Designing a nanobody against NrdH-redoxin

A tryptophan on a loop, with a phenylalanine beside it and charged residues nearby, marks the site considered here on NrdH-redoxin from Kocuria. Every structure and binding outcome that follows comes from a predictive model, and none is measured.

Target sequence: MSTLPAGPAVTLLTRPGCHLCEAARAAVARVTGDLGLGWTELDVDQDPELARRHAEEIPVVLVDGVPRDFWQIDERRLTRLLRERLAG

Starting nanobody: DVQLVESGGGLVQPGGSLRLSCAASGFTSSIYAMGWFRQAPGKEREFIGAIRVASGSTFYAVSEKGRFTISRDNSKNTLYLQMNSLRPEDTAVYYCAANVILGGDESLDTYWGQGTLVTVSS

In silico complex, binder last:
């Protein structure tokens, strides 16, 4: 049995006490909502490999596992990158 | 490669001011954003603020609003942090960071300087 490819996987990496994370959540929610996509939030401290790679630069937006933005999220750029992946 | 070198740290009295610099060198045309963080003893690294290189737009952690100002000299690829009304609680190692665009797929990575120590003490 096979599944059809889902749209791009959007993940926001956060950490408890992260000063920028609320604004980042809102930005990701707006972009994905406008595109009809879902997204997930991961606490970086619950995944040792993500913590090793990203804990000091939180928040991080990953699209299909690739870092696409940090700190403050550029919504226009993220929208463009996601549209490109939806078209392909 | 991008290299970042912070300078300007030192000992300052409470209520004083200090300006930190972060000089970027290497493939600086790839820099997407630059920012300042700090780490006090026994605490996690804390975001202060950043600037988006193309637009010049700045943004700050809410807790630092009004005392610290970020600016950048594009011609010198140098980021600045002006710190005013310093308090002993501002004692920390201050780090410069840059988000850099890698290759044509526009993935990003982060480069860090080694830090400069600011001590606020009477």
């Amino acid at each position: 049995m096979s599944t059809l490819p889902a749209g791009p996987a959007v993940t926001l990496l956060t950490r408890p006490g992260c000063h920028l994370c609320e604004a980042a959540r809102a930005a990701v929610a707006r972009v994905t909502g406008d595109l009809g996509l879902g997204w997930t939030e991961l606490d970086v401290d619950q995944d040792p490999e993500l913590a090793r790679r990203h804990a000091e630069e939180i928040p991080v937006v990953l699209v299909d596992g690739v870092p696409r933005d940090f700190w403050q999220i550029d919504e226009r750029r993220l929208t463009r990158l996601l549209r490109e992946r939806l078209a392909g | 490669d991008v290299q970042l070198v912070e300078s300007g740290g030192g000992l300052v009295q409470p209520g004083g001011s200090l300006r930190l610099s972060c000089a970027a060198s290497g493939f600086t045309s790839s820099i997407y954003a630059m920012g300042w963080f700090r780490q006090a003893p026994g605490k996690e690294r804390e975001f202060i603020g950043a600037i988006r290189v193309a637009s010049g737009s700045t943004f700050y952690a809410v807790s630092e609003k009004g005392r610290f100002t970020i600016s950048r000299d594009n011609s010198k690829n140098t980021l600045y942090l002006q710190m005013n009304s310093l308090r002993p609680e501002d004692t920390a190692v201050y780090y410069c960071a840059a988000n850099v665009i890698l290759g044509g797929d526009e993935s990003l990575d982060t480069y860090w300087g080694q830090g400069t120590l600011v001590t606020v003490s009477s």

Numbering is sequential along each chain and follows no antibody scheme. Residues belong to the binder unless they are called the target's. At the start, Phe37, Ala50, Phe59, Ala97 and Asn99 gather around target Trp71, while the CDR3 loop also reaches the target's strand at Pro67 and Arg68 and its helix at Arg77 and Arg80. Each candidate is made from the template, meaning the best design so far.

Q: Ala33 in CDR1 grazes target Trp71. In CDR3, Leu102 has no lasting contact and Ser107 skims target Val66, Pro67 and Arg68. What do p.Ala33Ser, p.Leu102Arg and p.Ser107Trp do together?

A: By the model, this candidate is far less likely to bind, so the starting design remains the template. No reliable complex emerges, and the blame cannot be assigned to any one mutation.

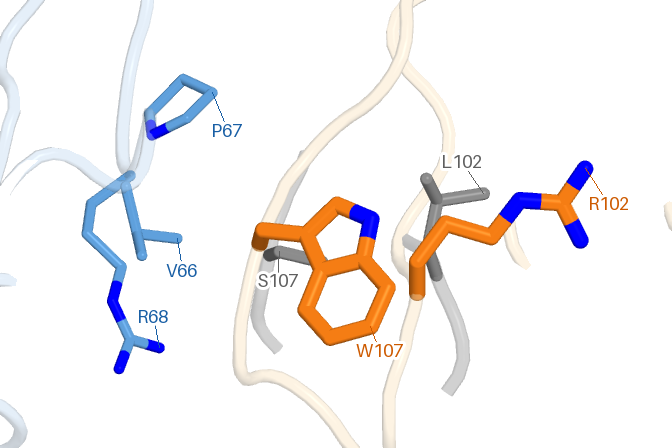
The mutations p.Ser107Trp and p.Leu102Arg with target Val66, Pro67 and Arg68, showing old side chains in gray, new ones in orange and target residues in blue. Throughout, dashed lines are the polar contacts of just the one model drawn; the text follows the consensus of the predictions, so the two can differ.

Q: Thr110 in CDR3 hydrogen-bonds to target Glu57. What follows from p.Thr110Leu?

A: It is expected to reduce affinity and is set aside. Leucine rests against target Glu57 and Trp71, and Leu108 picks up target Asp69. In this setting, the added packing apparently does not repay the lost hydrogen bond.

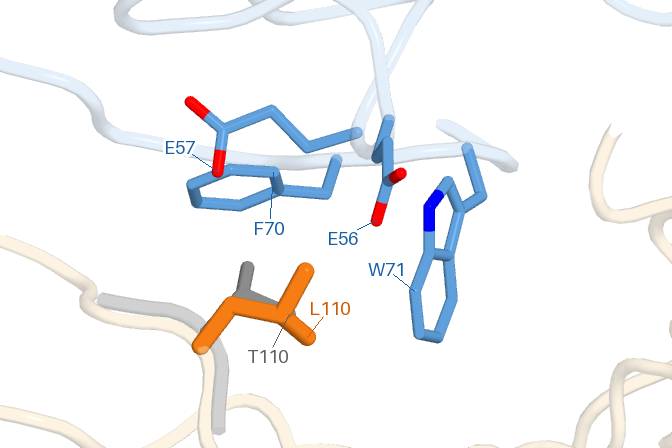
The site of p.Thr110Leu, with target Glu56, Glu57, Phe70 and Trp71.

Q: Asn99 in CDR3 lies against target Phe70 and Trp71. How does p.Asn99Trp fare beside those rings?

A: Binding becomes less likely in the model, and the template stands. The nanobody cannot be placed with confidence, so we can only suspect that an indole ring is too bulky for the space.

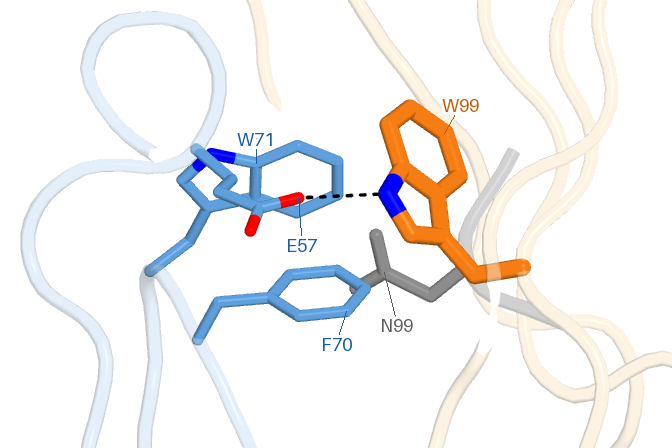
A view of p.Asn99Trp with target Glu57, Phe70 and Trp71.

Q: Take Asn99 again, against target Phe70 and Trp71, along with Leu102, which has no steady partner. What about p.Asn99Leu with p.Leu102Arg?

A: The pair is expected to enhance affinity greatly, and both mutations enter the template. Leu99 meets the same rings, while Arg102 finds no steady partner either. A moderately sized hydrocarbon plausibly suits this aromatic surface better than an amide, which must shed water to be buried. Neither mutation is tested alone, however, so the credit is uncertain.

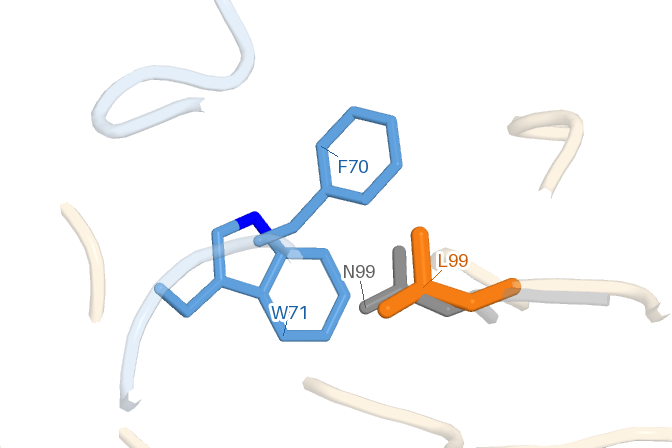
The mutation p.Asn99Leu beside target Phe70 and Trp71.

Q: Arg52 in CDR2 now forms a salt bridge with target Asp74 and a hydrogen bond to the backbone of target Gln72. Leu108 in CDR3 pairs backbones with target Pro67 and leans on target Arg68 and Phe70, while Thr110 bonds to target Glu57. What happens with p.Arg52Lys, p.Leu108Phe and p.Thr110Gln?

A: The candidate is much less likely to bind, by the model, and is dropped. There is no dependable structure to inspect. Each mutation keeps its broad chemical class, which suggests that shape or reach matters in at least one place.

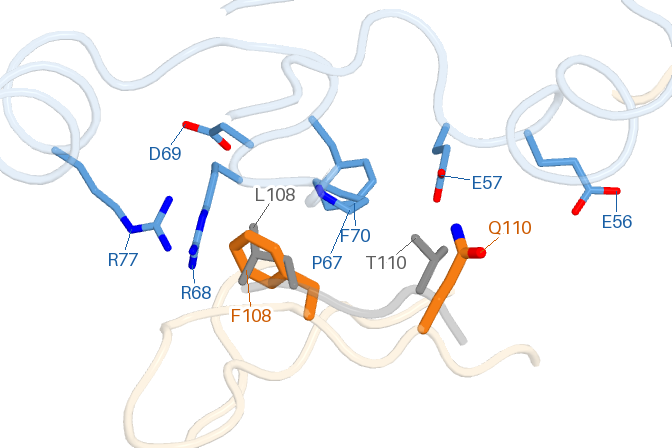
The mutations p.Leu108Phe and p.Thr110Gln among target residues including Glu57, Pro67, Arg68 and Phe70.

Q: Ala97, at the base of CDR3, touches target Trp71. What is the effect of p.Ala97Asp?

A: Reduced affinity is predicted, so alanine stays. Aspartate still touches the tryptophan, and Thr110 gains contact with target Phe70. The likely cost is burying a negative charge against a largely nonpolar ring.

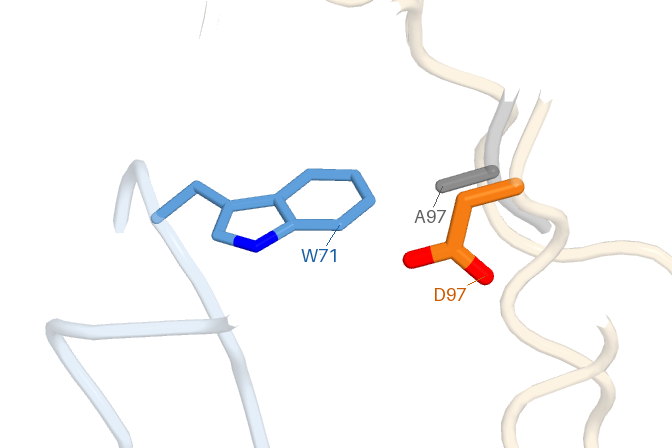
The mutation p.Ala97Asp next to target Trp71.

Q: Ala33 only brushes target Trp71, whereas Arg52 engages target Gln72 and Asp74. Where do p.Ala33Phe and p.Arg52Ala take us?

A: The model makes binding far less likely, and neither is kept. It offers no trustworthy arrangement of the chains. Crowding by phenylalanine, loss of arginine's polar contacts, or both could be responsible.

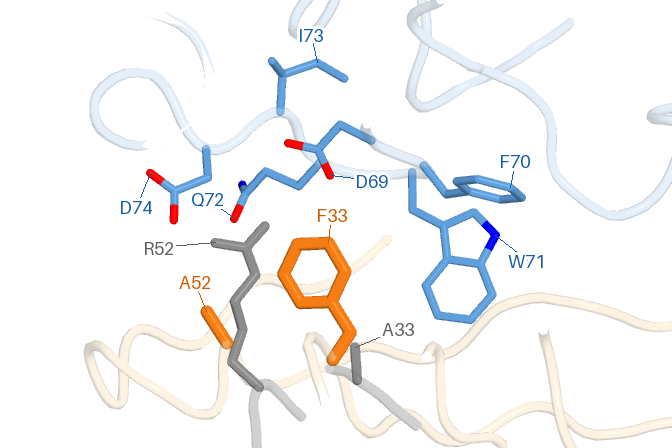
The mutations p.Ala33Phe and p.Arg52Ala with the target stretch from Asp69 to Asp74.

Q: Glu106 in CDR3 forms salt bridges with target Arg77 and Arg80, bonds to the former through its backbone, and touches target Leu81. What does p.Glu106Tyr bring?

A: It is expected to reduce affinity, and the template keeps glutamate. Tyrosine still touches target Leu81, and its backbone bonds to target Arg68 and Arg77, but the salt bridges are gone. This positive patch of helix seems to prefer an acidic partner.

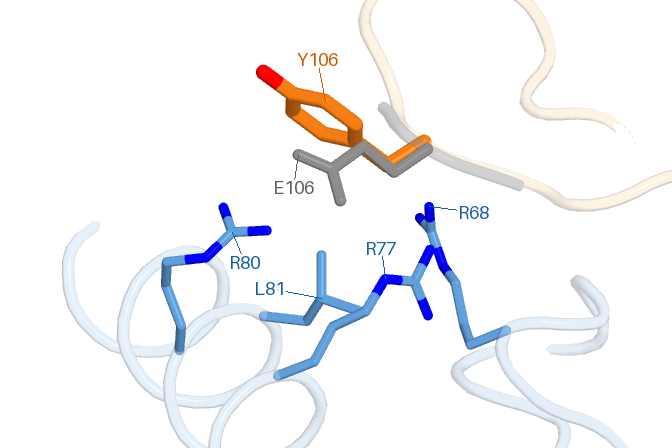
The site of p.Glu106Tyr, with target Arg68, Arg77, Arg80 and Leu81.

Q: In CDR2, Arg52 holds target Gln72 and Asp74, and Phe59 covers target Trp71 and Gln72. How do p.Arg52Thr and p.Phe59Ser compare?

A: A large drop in affinity is expected, so both are discarded. Thr52 loses steady contact, and Ser59 offers a hydrogen bond to target Gln72 in place of aromatic packing. Tyr32 in CDR1 also shifts from target Asp69 to target Asp74. The shorter side chains probably leave this loop poorly covered, despite some new packing by Phe47 and Leu108.

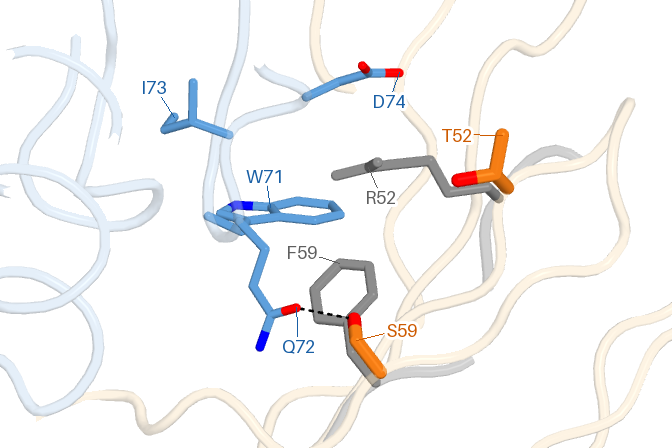
The mutations p.Arg52Thr and p.Phe59Ser with target Trp71, Gln72, Ile73 and Asp74.

Q: Arg102 has no persistent contact, while Leu108 sits along target Pro67, Arg68 and Phe70. What comes of p.Arg102Asp with p.Leu108Phe?

A: This candidate is far less likely to bind in the model, and the template is unchanged. No convincing complex forms. Phe108 has now appeared in two such candidates, which casts suspicion on its bulk, although the charge reversal at position 102 may also matter.

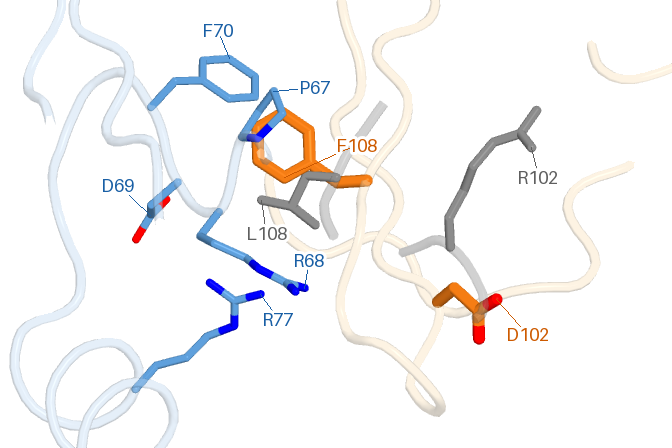
A view of p.Leu108Phe and p.Arg102Asp with target Pro67 through Phe70 and Arg77.

Q: Met34 in CDR1 has only glancing contact with target Trp71. What would you expect of p.Met34Glu?

A: Predicted affinity is about the same, and methionine is retained. Glutamate is just as marginal to the interface, which may explain the indifference. That says little about whether the nanobody's own fold would tolerate the charge.

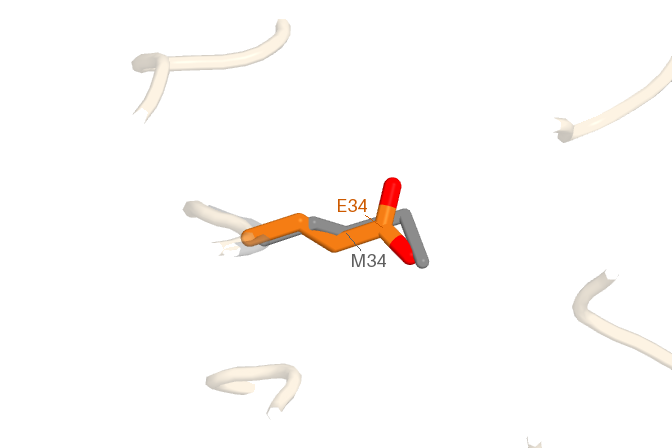
The mutation p.Met34Glu, with no target residue near enough to be drawn.

Q: Tyr32 hydrogen-bonds to target Asp69 and lies against target Arg77. Phe59 contacts target Trp71 and Gln72, and Leu99 contacts target Phe70 and Trp71. What results from p.Tyr32Gln, p.Phe59Ile and p.Leu99Tyr?

A: The modelled chance of binding falls steeply, and none is carried forward. Without a credible structure, the cause stays open. Tyrosine may crowd position 99, as suspected for tryptophan, but aromatic side chains are also lost at positions 32 and 59.

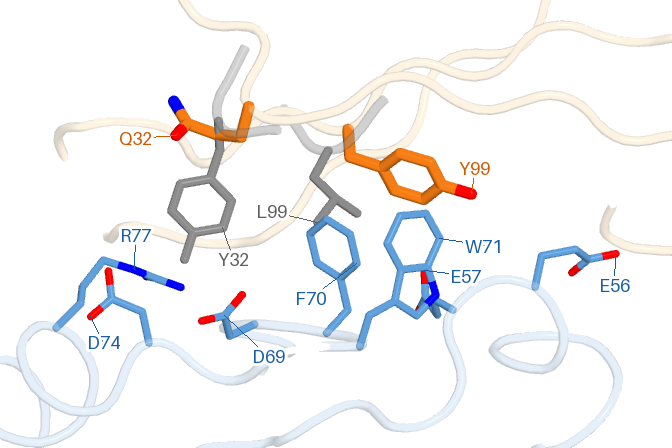
The mutations p.Leu99Tyr and p.Tyr32Gln among target residues including Asp69, Phe70, Trp71 and Arg77.

Q: Thr110 touches and hydrogen-bonds to target Glu57. What does p.Thr110Leu do on the present template?

A: Here it is expected to enhance affinity, and it joins the template. As before, leucine gives up the hydrogen bond and packs against target Glu57 and Trp71, so those contacts alone do not explain the reversal. The background now includes Leu99 and Arg102, and perhaps Leu99 and Leu110 make a more continuous nonpolar surface around the tryptophan. A mutation's value can depend on its company.

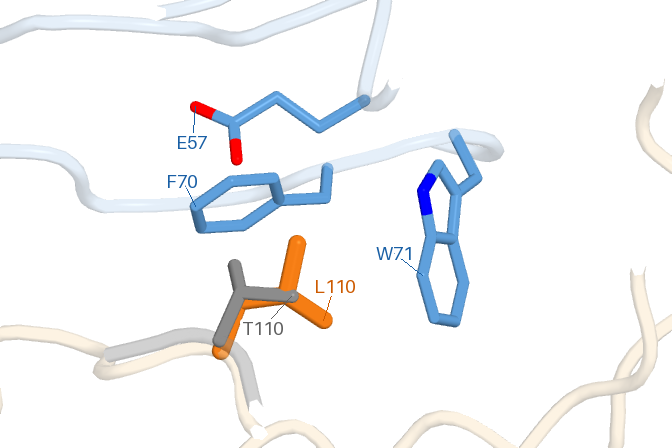
The mutation p.Thr110Leu beside target Glu57, Phe70 and Trp71.

Q: Arg52 now hydrogen-bonds to the backbone and side chain of target Gln72 and touches target Asp74. Ala33 grazes target Trp71, and Ser107 skims target Val66 through Arg68. How do p.Ala33Ser, p.Arg52His and p.Ser107Trp turn out?

A: Together they are expected to reduce affinity, and the template holds. Trp107 settles on target Val66, but His52 scarcely reaches target Gln72 and Ser33 remains peripheral. Asp105 takes over the salt bridges to target Arg77 and Arg80, while Glu106 turns to target Arg68. The looser CDR2 contact or this rearrangement could be the cost.

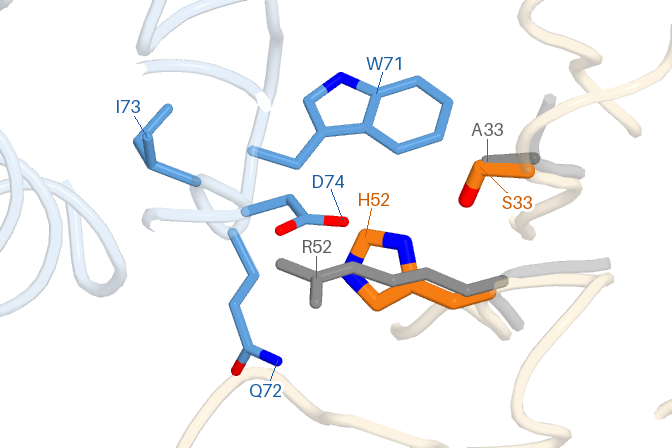
The mutations p.Arg52His and p.Ala33Ser with target Trp71 through Asp74.

Q: Start again with Arg52 at target Gln72 and Asp74, and Ser107 skimming the target strand. Asp109 in CDR3 has no regular contact. What about p.Arg52His, p.Ser107Trp and p.Asp109Glu?

A: Enhanced affinity is predicted, and all three pass into the template. His52 packs against target Gln72 and bonds to its backbone, and Trp107 rests on target Val66. Glu106 loses a backbone bond to target Arg68 but keeps its salt bridges. This candidate differs from the previous one in having Ala33 and Glu109, and either could be what lets the shared mutations fit.

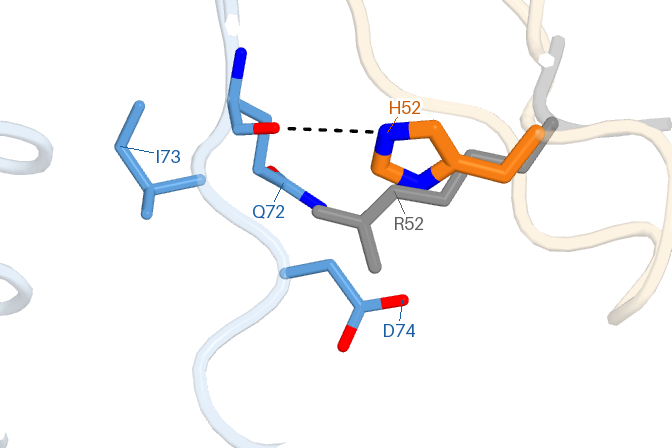
The site of p.Arg52His, with target Gln72, Ile73 and Asp74.

Q: Asp105 in CDR3 meets target Arg68 through packing, a salt bridge and a backbone hydrogen bond. What changes with p.Asp105Gly?

A: Affinity is expected to fall, so aspartate stays. Glycine preserves only the backbone bond, and Glu106 swings to target Arg68, abandoning target Arg77 and Arg80. It seems to take both acidic residues to serve this cluster of arginines, and glycine may also loosen the loop.

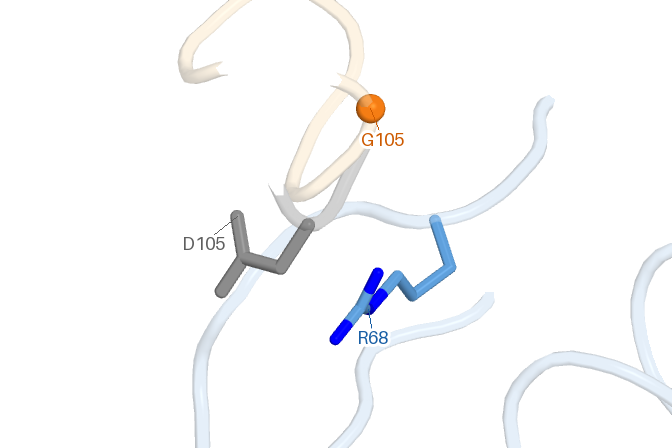
The mutation p.Asp105Gly next to target Arg68.

The best design overall carries p.Arg52His, p.Asn99Leu, p.Leu102Arg, p.Ser107Trp, p.Asp109Glu and p.Thr110Leu. By the model, it is far more likely to bind than the starting nanobody, and its interface is predicted with confidence.

Final sequence: DVQLVESGGGLVQPGGSLRLSCAASGFTSSIYAMGWFRQAPGKEREFIGAIHVASGSTFYAVSEKGRFTISRDNSKNTLYLQMNSLRPEDTAVYYCAALVIRGGDEWLELYWGQGTLVTVSS

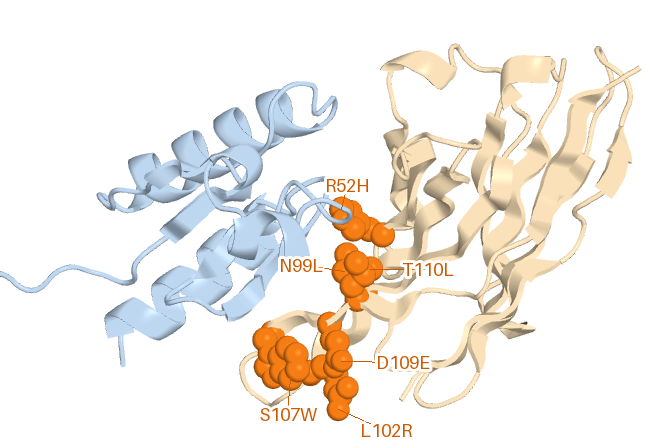
The whole final complex, with the target in pale blue, the binder in pale orange and side chains that differ from the start as orange spheres.

What, then, does this target want? The predictions favor a nonpolar cradle for target Trp71, built from Phe37, Phe47 and Phe59, the small Ala50 and Ala97, and Leu99. Leu110 adds to it, but is favored only on the template with Leu99 and Arg102. They also favor acids at positions 105 and 106, facing target Arg68, Arg77 and Arg80. Along the target's strand, the preferred design sets Trp107, Leu108 and Tyr32 against target Val66 through Phe70. Elsewhere, His52 hydrogen-bonds to the backbone of target Gln72, and framework Glu44 pairs with target Arg15.

The predictions argue against a negative charge at position 97, a bulky aromatic at 99, and removing either acid at 105 or 106. With less certainty, because these mutations come only in groups, they also discourage phenylalanine at 108, replacing Ala33, short side chains at 52, and giving up the rings at 32 and 59.